Tuning a nanobody against a DUF6894 protein

The target, a DUF6894 domain-containing protein from Rhizobiaceae or possibly one domain of it, has this sequence: MPHFYFNLVDHEGFSGGEEAYAFPDVATALVEAEIVLAEMALDGLPQGPLGRLEVEVLDEARVCVGKVSLELRRQIFP

The starting nanobody is: QVQLVESGGGLVQAGGSLRLSCTASGYTLSRYTRAWYRQAPGKERELVAAIEVDGDTNYADSVKGRFTISRDNTKNTVSLQMDSLKPEDTAVYYCNAEKKSKRLDLSYQFWGQGTQVTVSS

Predicted complex (target, then binder):
């Protein structure tokens, strides 16, 4: 079963896990990344120029093979 | 980048008190675990105190009963009240904010630049 690394990234800060996790394929790893991203955004997204959170999925060679991101857009109507 | 700014460090006599404060700018940290770490010369950085989102606290054994961590989410601030200070408490104190994922052991962390605390005999 292939192994993947995950990075949590935004414009203002970052985190990278040092441990690899086994998933059947990239698509399955991205689903897990989506759940993590939703968990991190529960309390609101970062305030900043881009205003988003991102999880990168890397293969065993530390090459990025997928990304998931969230961006909050707010519109107030008169 | 989000900045954590520590203040309140300095020189104090043994038995004295200091209150450290750490204010975050650029990002609201109300849903982060807030913590203070310290590092004395030639030693590893160690956890001093942490306060969870729900207010639960955890202290290193060496500071229990003497130090009190608190947070003020409206000011985006975490504080460390340090009483009955000892020369062994001399270190650079760093504030930390961390939010961990339960699923992939990922975390989102911020660190301050540190403030010196010196306790003289």
């Amino acid at each position: 079963m292939p192994h993947f690394y995950f990075n949590l990234v935004d414009h203002e800060g970052f985190s990278g896990g040092e441990e690899a996790y086994a998933f059947p394929d990239v698509a399955t790893a991205l689903v897990e990344a989506e759940i993590v991203l939703a968990e991190m955004a529960l309390d609101g997204l970062p305030q900043g120029p881009l205003g988003r959170l991102e999880v990168e999925v890397l293969d065993e060679a530390r090459v990025c093979v997928g990304k998931v991101s969230l961006e909050l857009r707010r519109q107030i109507f008169p | 980048q989000v900045q954590l700014v520590e203040s309140g460090g300095g020189l104090v006599q043994a038995g004295g008190s200091l209150r450290l404060s750490c204010t975050a700018s650029g990002y609201t940290l109300s849903r982060y675990t807030r913590a203070w770490y310290r590092q004395a010369p030639g030693k590893e950085r160690e956890l001093v105190a942490a306060i969870e989102v729900d207010g639960d606290t955890n202290y290193a054994d060496s500071v229990k009963g003497r130090f009190t961590i608190s947070r003020d989410n409206t000011k985006n601030t975490v504080s460390l009240q340090m009483d009955s200070l000892k020369p062994e408490d001399t270190a650079v104190y760093y504030c930390n904010a961390e939010k961990k994922s339960k699923r992939l052991d990922l975390s989102y962390q911020f660190w301050g630049q540190g403030t010196q605390v010196t306790v003289s005999s």

Residues are numbered sequentially along each chain, without antibody numbering. The target's site combines hydrophobic strand residues (Phe6, Leu8, Leu53), a helical face (Glu32, Ile35, Val36, Glu39, Met40) and loops carrying Glu19 and Asp43. The nanobody meets it mainly through its CDR3 loop, with help from CDR1. Every structure and outcome here is a computer prediction, with nothing measured at the bench.

Each candidate carries one or more mutations of the current lead, the best nanobody so far, and is compared with it.

What happens when CDR3 lysine 100 is changed to phenylalanine?

Predicted binding is essentially unchanged, and the starting design stays the lead. The lysine only grazes the target's Glu39 and Met40, and the ring only grazes Met40, so the position seems to contribute little. Nearby, the binder's Arg103 gains a salt bridge to the target's Glu39, while its Lys102 loses a backbone hydrogen bond to that residue.

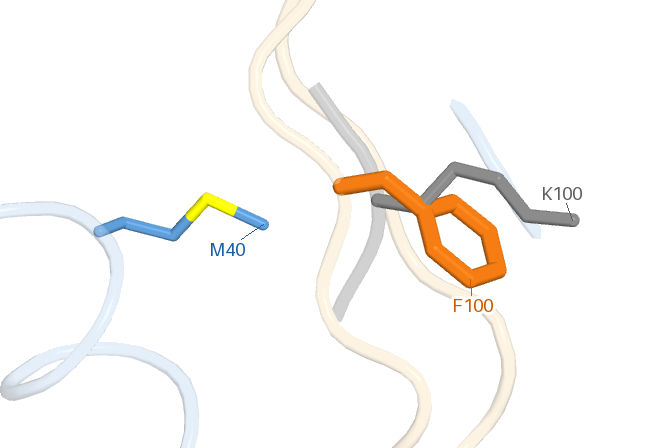
Lysine 100 to phenylalanine beside the target's Met40, with the old side chain gray, the new one orange and the target blue. In every panel, a dashed line is a polar contact in that particular model; the discussion ignores those that don't recur across predictions.

How does leucine 106 to isoleucine, also in CDR3, fare?

This candidate is predicted to bind more tightly and becomes the current lead. Leucine rests on the target's Phe6, whereas isoleucine also reaches Leu8 and Val55. It branches closer to the backbone, a shape that probably suits this hydrophobic strand surface better. The binder's Tyr27 also gains a hydrogen bond to the target's Gly44 backbone, while its Tyr108 loses one to Asp10.

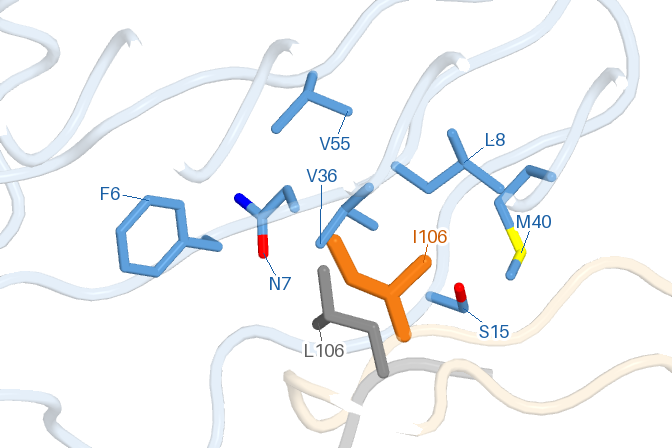
Leucine 106 to isoleucine among the target's Phe6, Leu8 and Val55.

What about tyrosine 27 to serine in CDR1, with serine 107 to aspartate in CDR3?

The pair ranks far lower and is dropped. In the current lead, Tyr27 lies against the target's Asp43 and Gly44 and hydrogen-bonds to their backbone, while the backbone of Ser107 bonds to the target's Ser15. The candidate has no reliable pose. Losing the ring's reach or adding negative charge near an acidic surface could each be responsible.

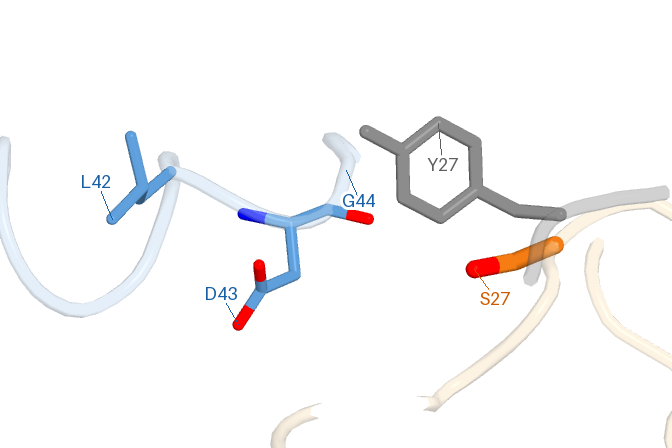
Tyrosine 27 to serine, overlaid on the lead's pose near the target's Leu42, Asp43 and Gly44.

And tyrosine 27 to histidine, arginine 103 to methionine and serine 107 to leucine?

Predicted binding is greatly reduced, with no dependable placement on the target. The binder's Arg103 normally forms a salt bridge with the target's Glu32 and lies along Ile35 and Val36. Methionine could offer the hydrophobic contact but lacks the charge. The other mutations may also disturb contacts with the target's Gly44 and Ser15, so blame cannot be assigned.

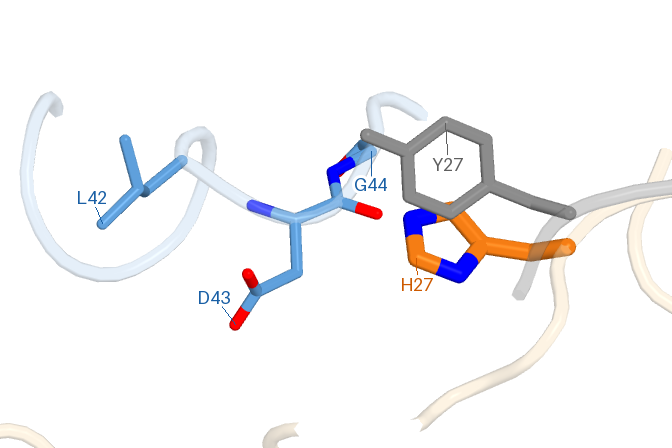
Tyrosine 27 to histidine, placed on the lead's pose by the target's Asp43 and Gly44.

What does lysine 99 to arginine do by itself?

The modelled interaction gets much weaker, and lysine stays. This CDR3 lysine forms a salt bridge with the target's Asp43, touches Met40 and hydrogen-bonds to the Glu39 backbone. Arginine keeps the charge, yet yields no trustworthy pose. Its broader tip may fit poorly among this lead's neighbouring side chains, though the contacts do not settle the cause.

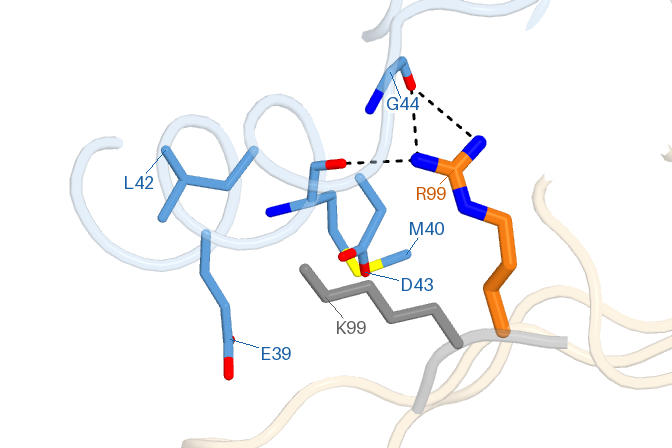
Lysine 99 to arginine near the target's Glu39, Met40 and Asp43.

What comes of isoleucine 106 to proline?

It underperforms badly in silico and is set aside. The isoleucine sits on the target's Phe6, Leu8 and Val55, and without it the complex cannot be modelled with confidence. Proline has less reach and restricts the backbone, so it probably harms both the packing and the shape of CDR3.

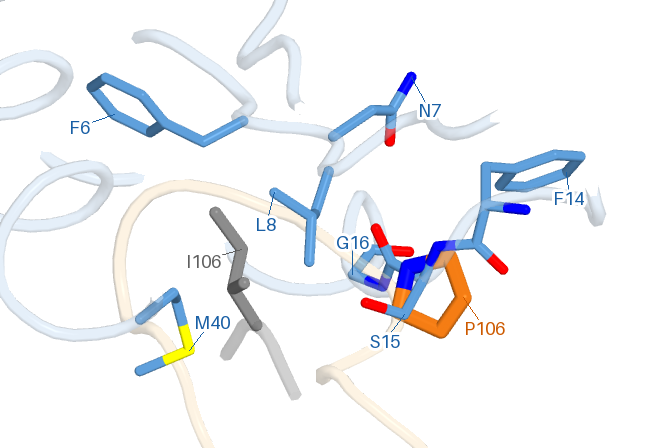
Isoleucine 106 to proline, superimposed on the lead's pose beside the target's Phe6, Asn7 and Leu8.

How do tyrosine 27 to tryptophan, arginine 103 to tyrosine and isoleucine 106 to valine do together?

They rank much lower, and the pose is uncertain. Tryptophan lacks tyrosine's hydroxyl for bonding near the target's Gly44, tyrosine cannot replace the salt bridge to Glu32, and valine offers less surface to Phe6, Leu8 and Val55. Any of these could matter.

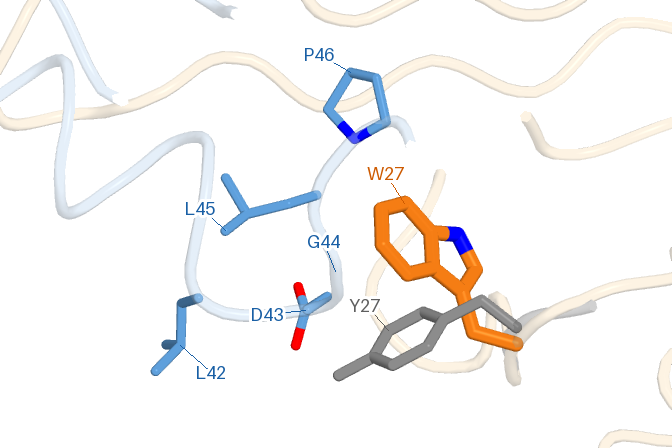
Tyrosine 27 to tryptophan, laid over the lead's pose along the target's Leu42 to Pro46.

Suppose arginine 103 goes to proline and isoleucine 106 to valine?

The candidate is predicted to bind far more weakly, with no credible arrangement on the target. Proline removes the charge facing the target's Glu32 and constrains the loop, while valine shortens the side chain facing Leu8 and Val55. Their effects cannot be separated.

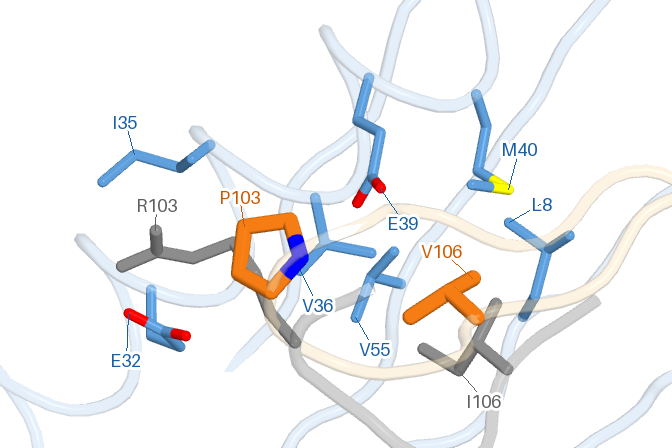
Arginine 103 to proline and isoleucine 106 to valine on the lead's pose, with the target's Leu8, Glu32, Val36 and Val55.

What of serine 101 to leucine, aspartate 105 to histidine and isoleucine 106 to valine?

Predicted binding falls sharply, leaving the pose unresolved. In the current lead, Ser101 hydrogen-bonds to the target's Glu39, which a leucine side chain cannot do. The binder's Asp105 nestles against the target's loop, bonding to the backbone of Gly17, Glu18 and Glu19, a fit histidine may not reproduce. Valine again accompanies a loss, but has not been tested alone.

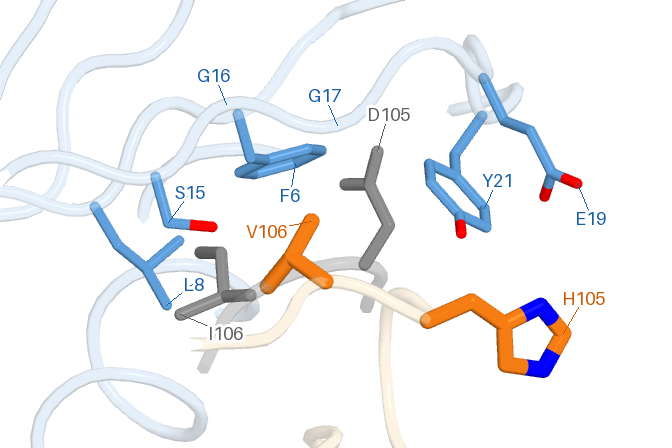
Aspartate 105 to histidine and isoleucine 106 to valine near the target's Phe6, Leu8, Gly17 and Glu19.

Where do leucine 104 to isoleucine and isoleucine 106 to tyrosine rank?

Far below the current lead, and without a convincing pose. The binder's Leu104 fits among the target's Phe6, Tyr21, Glu32 and Val36, between strand and helix. Shifting its branch point may spoil that fit, or tyrosine may be too bulky for the space isoleucine fills at 106.

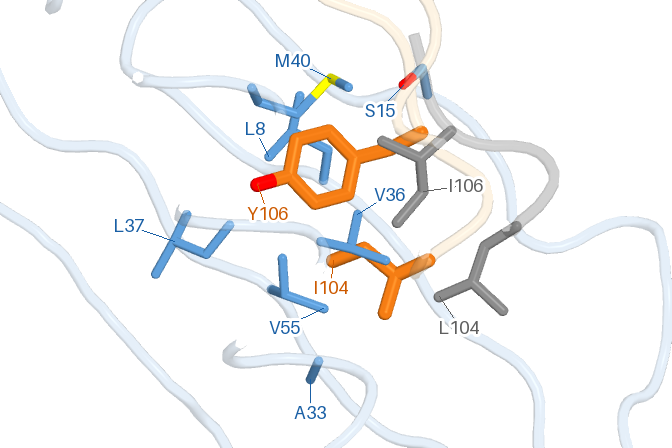
Leucine 104 to isoleucine and isoleucine 106 to tyrosine, mapped onto the lead's pose near the target's Leu8, Val36 and Met40.

What does serine 107 to aspartate do alone?

The modelled interaction gets much weaker and no firm pose emerges. Serine's bond to the target's Ser15 uses the backbone, which aspartate retains, so that contact does not explain the loss. Repulsion from the acidic target or a change in loop shape might. This mutation could suffice to explain the earlier loss alongside tyrosine 27 to serine.

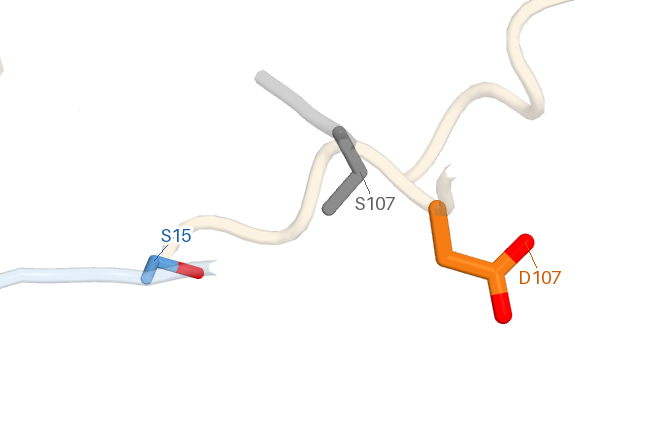
Serine 107 to aspartate next to the target's Ser15.

How about threonine 28 to serine, lysine 100 to arginine and aspartate 105 to asparagine?

This candidate ranks lower, its pose is doubtful, and the current lead stands. The binder's Thr28 has no lasting target contact and Lys100 only brushes the helix, making position 105 the likeliest cause. Asparagine replaces a charged oxygen with a hydrogen-bond donor, which may suit the backbone of the target's Gly17 to Glu19 less well.

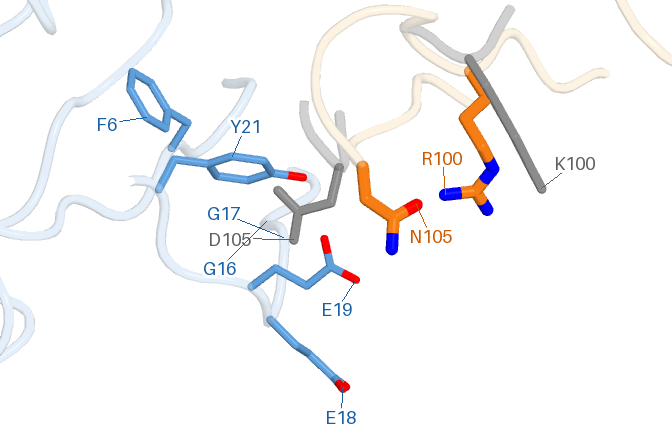
Aspartate 105 to asparagine and lysine 100 to arginine, with the target's Gly16 to Glu19 and Tyr21.

What follows from tyrosine 27 to threonine with arginine 103 to lysine?

Predicted binding is much reduced, and the placement is unreliable. Threonine is probably too short to copy tyrosine's contacts with the target's Asp43 and Gly44. Lysine keeps a charge for Glu32 but may lie differently across Ile35 and Val36. Neither mutation is isolated.

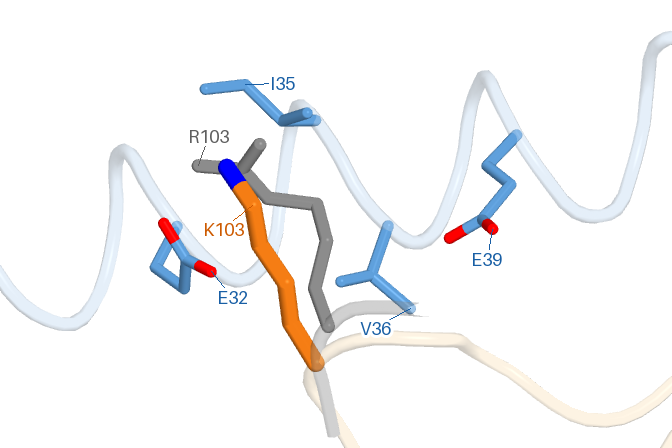
Arginine 103 to lysine, set on the lead's pose against the target's Glu32, Ile35, Val36 and Glu39.

What happens with tyrosine 32 to leucine, lysine 99 to arginine and tyrosine 108 to arginine?

The candidate is predicted to bind far more tightly, and all three mutations pass into the new lead. In CDR1, Leu32 presses against the target's Asp43, which tyrosine only skimmed. The binder's Arg99 keeps the Asp43 salt bridge and packs against Met40, Leu42 and Asp43. At 108, tyrosine lay on the target's Leu8, Asp10 and Pro46. Arginine instead runs along Leu8, Met40 and Leu53 and hydrogen-bonds to the backbone of Met40 and Gly44, using both its hydrocarbon stem and its polar tip.

The binder's Val2 also gains a backbone hydrogen bond with the target's Asp43, while its Arg31 loses a salt bridge there. Since arginine 99 alone ranked far lower, its effect evidently depends on its companions, and no single mutation can take the credit.

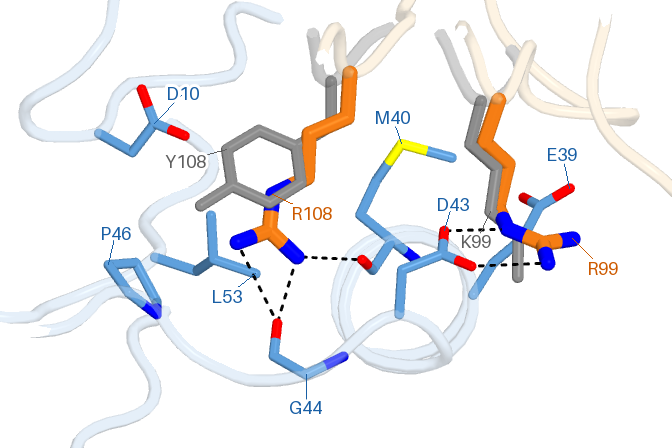
Lysine 99 to arginine and tyrosine 108 to arginine around the target's Met40, Asp43, Gly44 and Leu53.

What do leucine 29 to valine and arginine 31 to glutamate do in CDR1?

Together they outperform the current lead in silico, and both are kept. Neither position touches the target steadily before or after, so direct contacts do not explain the gain. The loop may settle differently: the binder's Thr28 now hydrogen-bonds to the target's Asp43, while its Tyr27 no longer rests on Asp43 and Gly44.

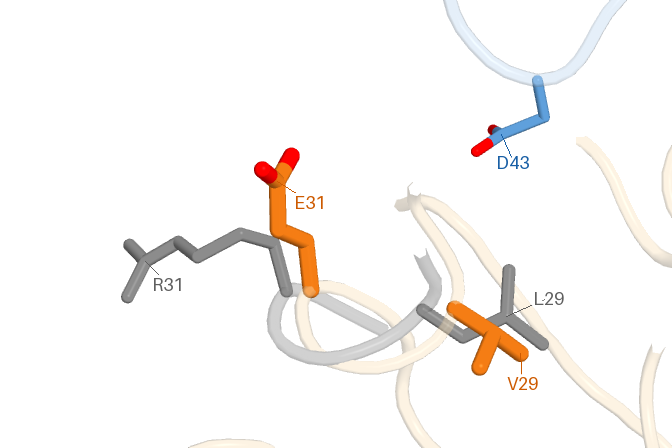
Leucine 29 to valine and arginine 31 to glutamate, shown with the target's Asp43.

And threonine 28 to alanine with aspartate 105 to threonine?

The modelled interaction gets weaker, so neither is kept. Alanine loses the hydrogen bond to the target's Asp43. Threonine at 105 bonds to the target's Glu19 and Tyr21 but gives up aspartate's hold on the backbone of Gly17 to Glu19. Either loss could account for the decline.

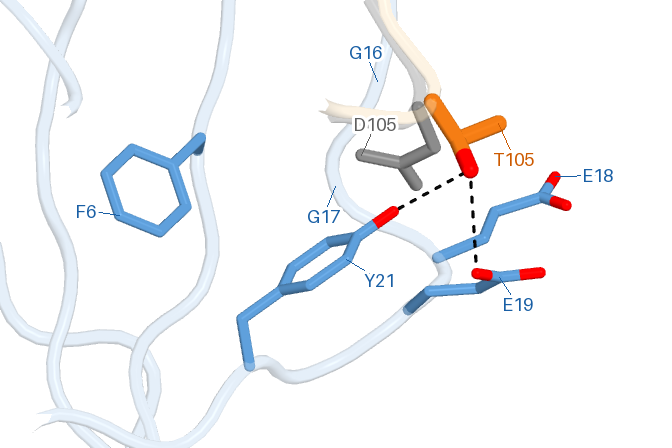
Aspartate 105 to threonine beside the target's Gly16 to Glu19 and Tyr21.

How does serine 101 to leucine fare with serine 107 to threonine?

The pair ranks far lower and is discarded. Leucine touches the target's Glu39 but loses serine's hydrogen bond. Ser107 in the current lead bonds to the target's Ser15 through both backbone and side chain, whereas threonine scarcely reaches it. The binder's Arg99 gains a salt bridge to Glu39 but leaves Met40 and Leu42, suggesting that the extra bulk displaces the loop.

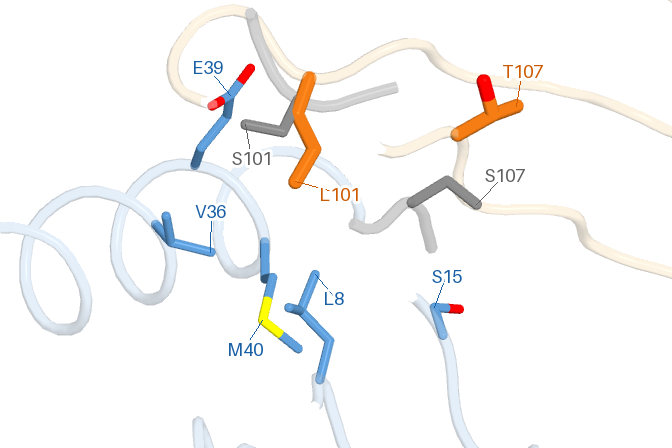
Serine 101 to leucine and serine 107 to threonine near the target's Ser15, Glu39 and Met40.

The best design overall carries leucine 29 to valine, arginine 31 to glutamate, tyrosine 32 to leucine, lysine 99 to arginine, isoleucine in place of leucine 106, and tyrosine 108 to arginine. It is predicted to bind far more tightly than the start, with a confidently modelled interface.

Its sequence is: QVQLVESGGGLVQAGGSLRLSCTASGYTVSELTRAWYRQAPGKERELVAAIEVDGDTNYADSVKGRFTISRDNTKNTVSLQMDSLKPEDTAVYYCNAERKSKRLDISRQFWGQGTQVTVSS

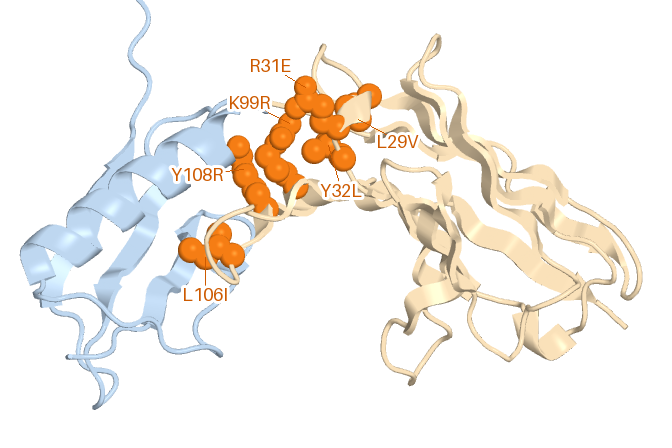
The final complex, with the target pale blue, the binder pale orange and side chains that differ from the start as orange spheres.

So what does this target want from a binder?

The predictions favor a CDR3 with closely fitted aliphatic side chains: Leu104 between the target's Phe6, Tyr21 and Val36, and Ile106 against Phe6, Leu8 and Met40. Around these they favor long, positive side chains that both pack and bond, with Arg103 at the target's Glu32, and Arg99 and Arg108 around Met40, Asp43 and Gly44. The latter arginines are supported only as a set with the binder's Leu32.

Small polar residues complete the modelled fit: Ser101 for the target's Glu39, Asp105 for its Gly17 to Glu19 backbone, Ser107 for Ser15 and Thr28 for Asp43. Position 100 appears tolerant, and Val29 with Glu31 seems to help indirectly.

The clearest things to avoid are proline at 106, aspartate at 107 and arginine at 99 without its companions. Replacing the binder's Arg103, Leu104 or Asp105, or enlarging Ser101, also looks unfavorable in the predictions, though that evidence comes only from combined mutations.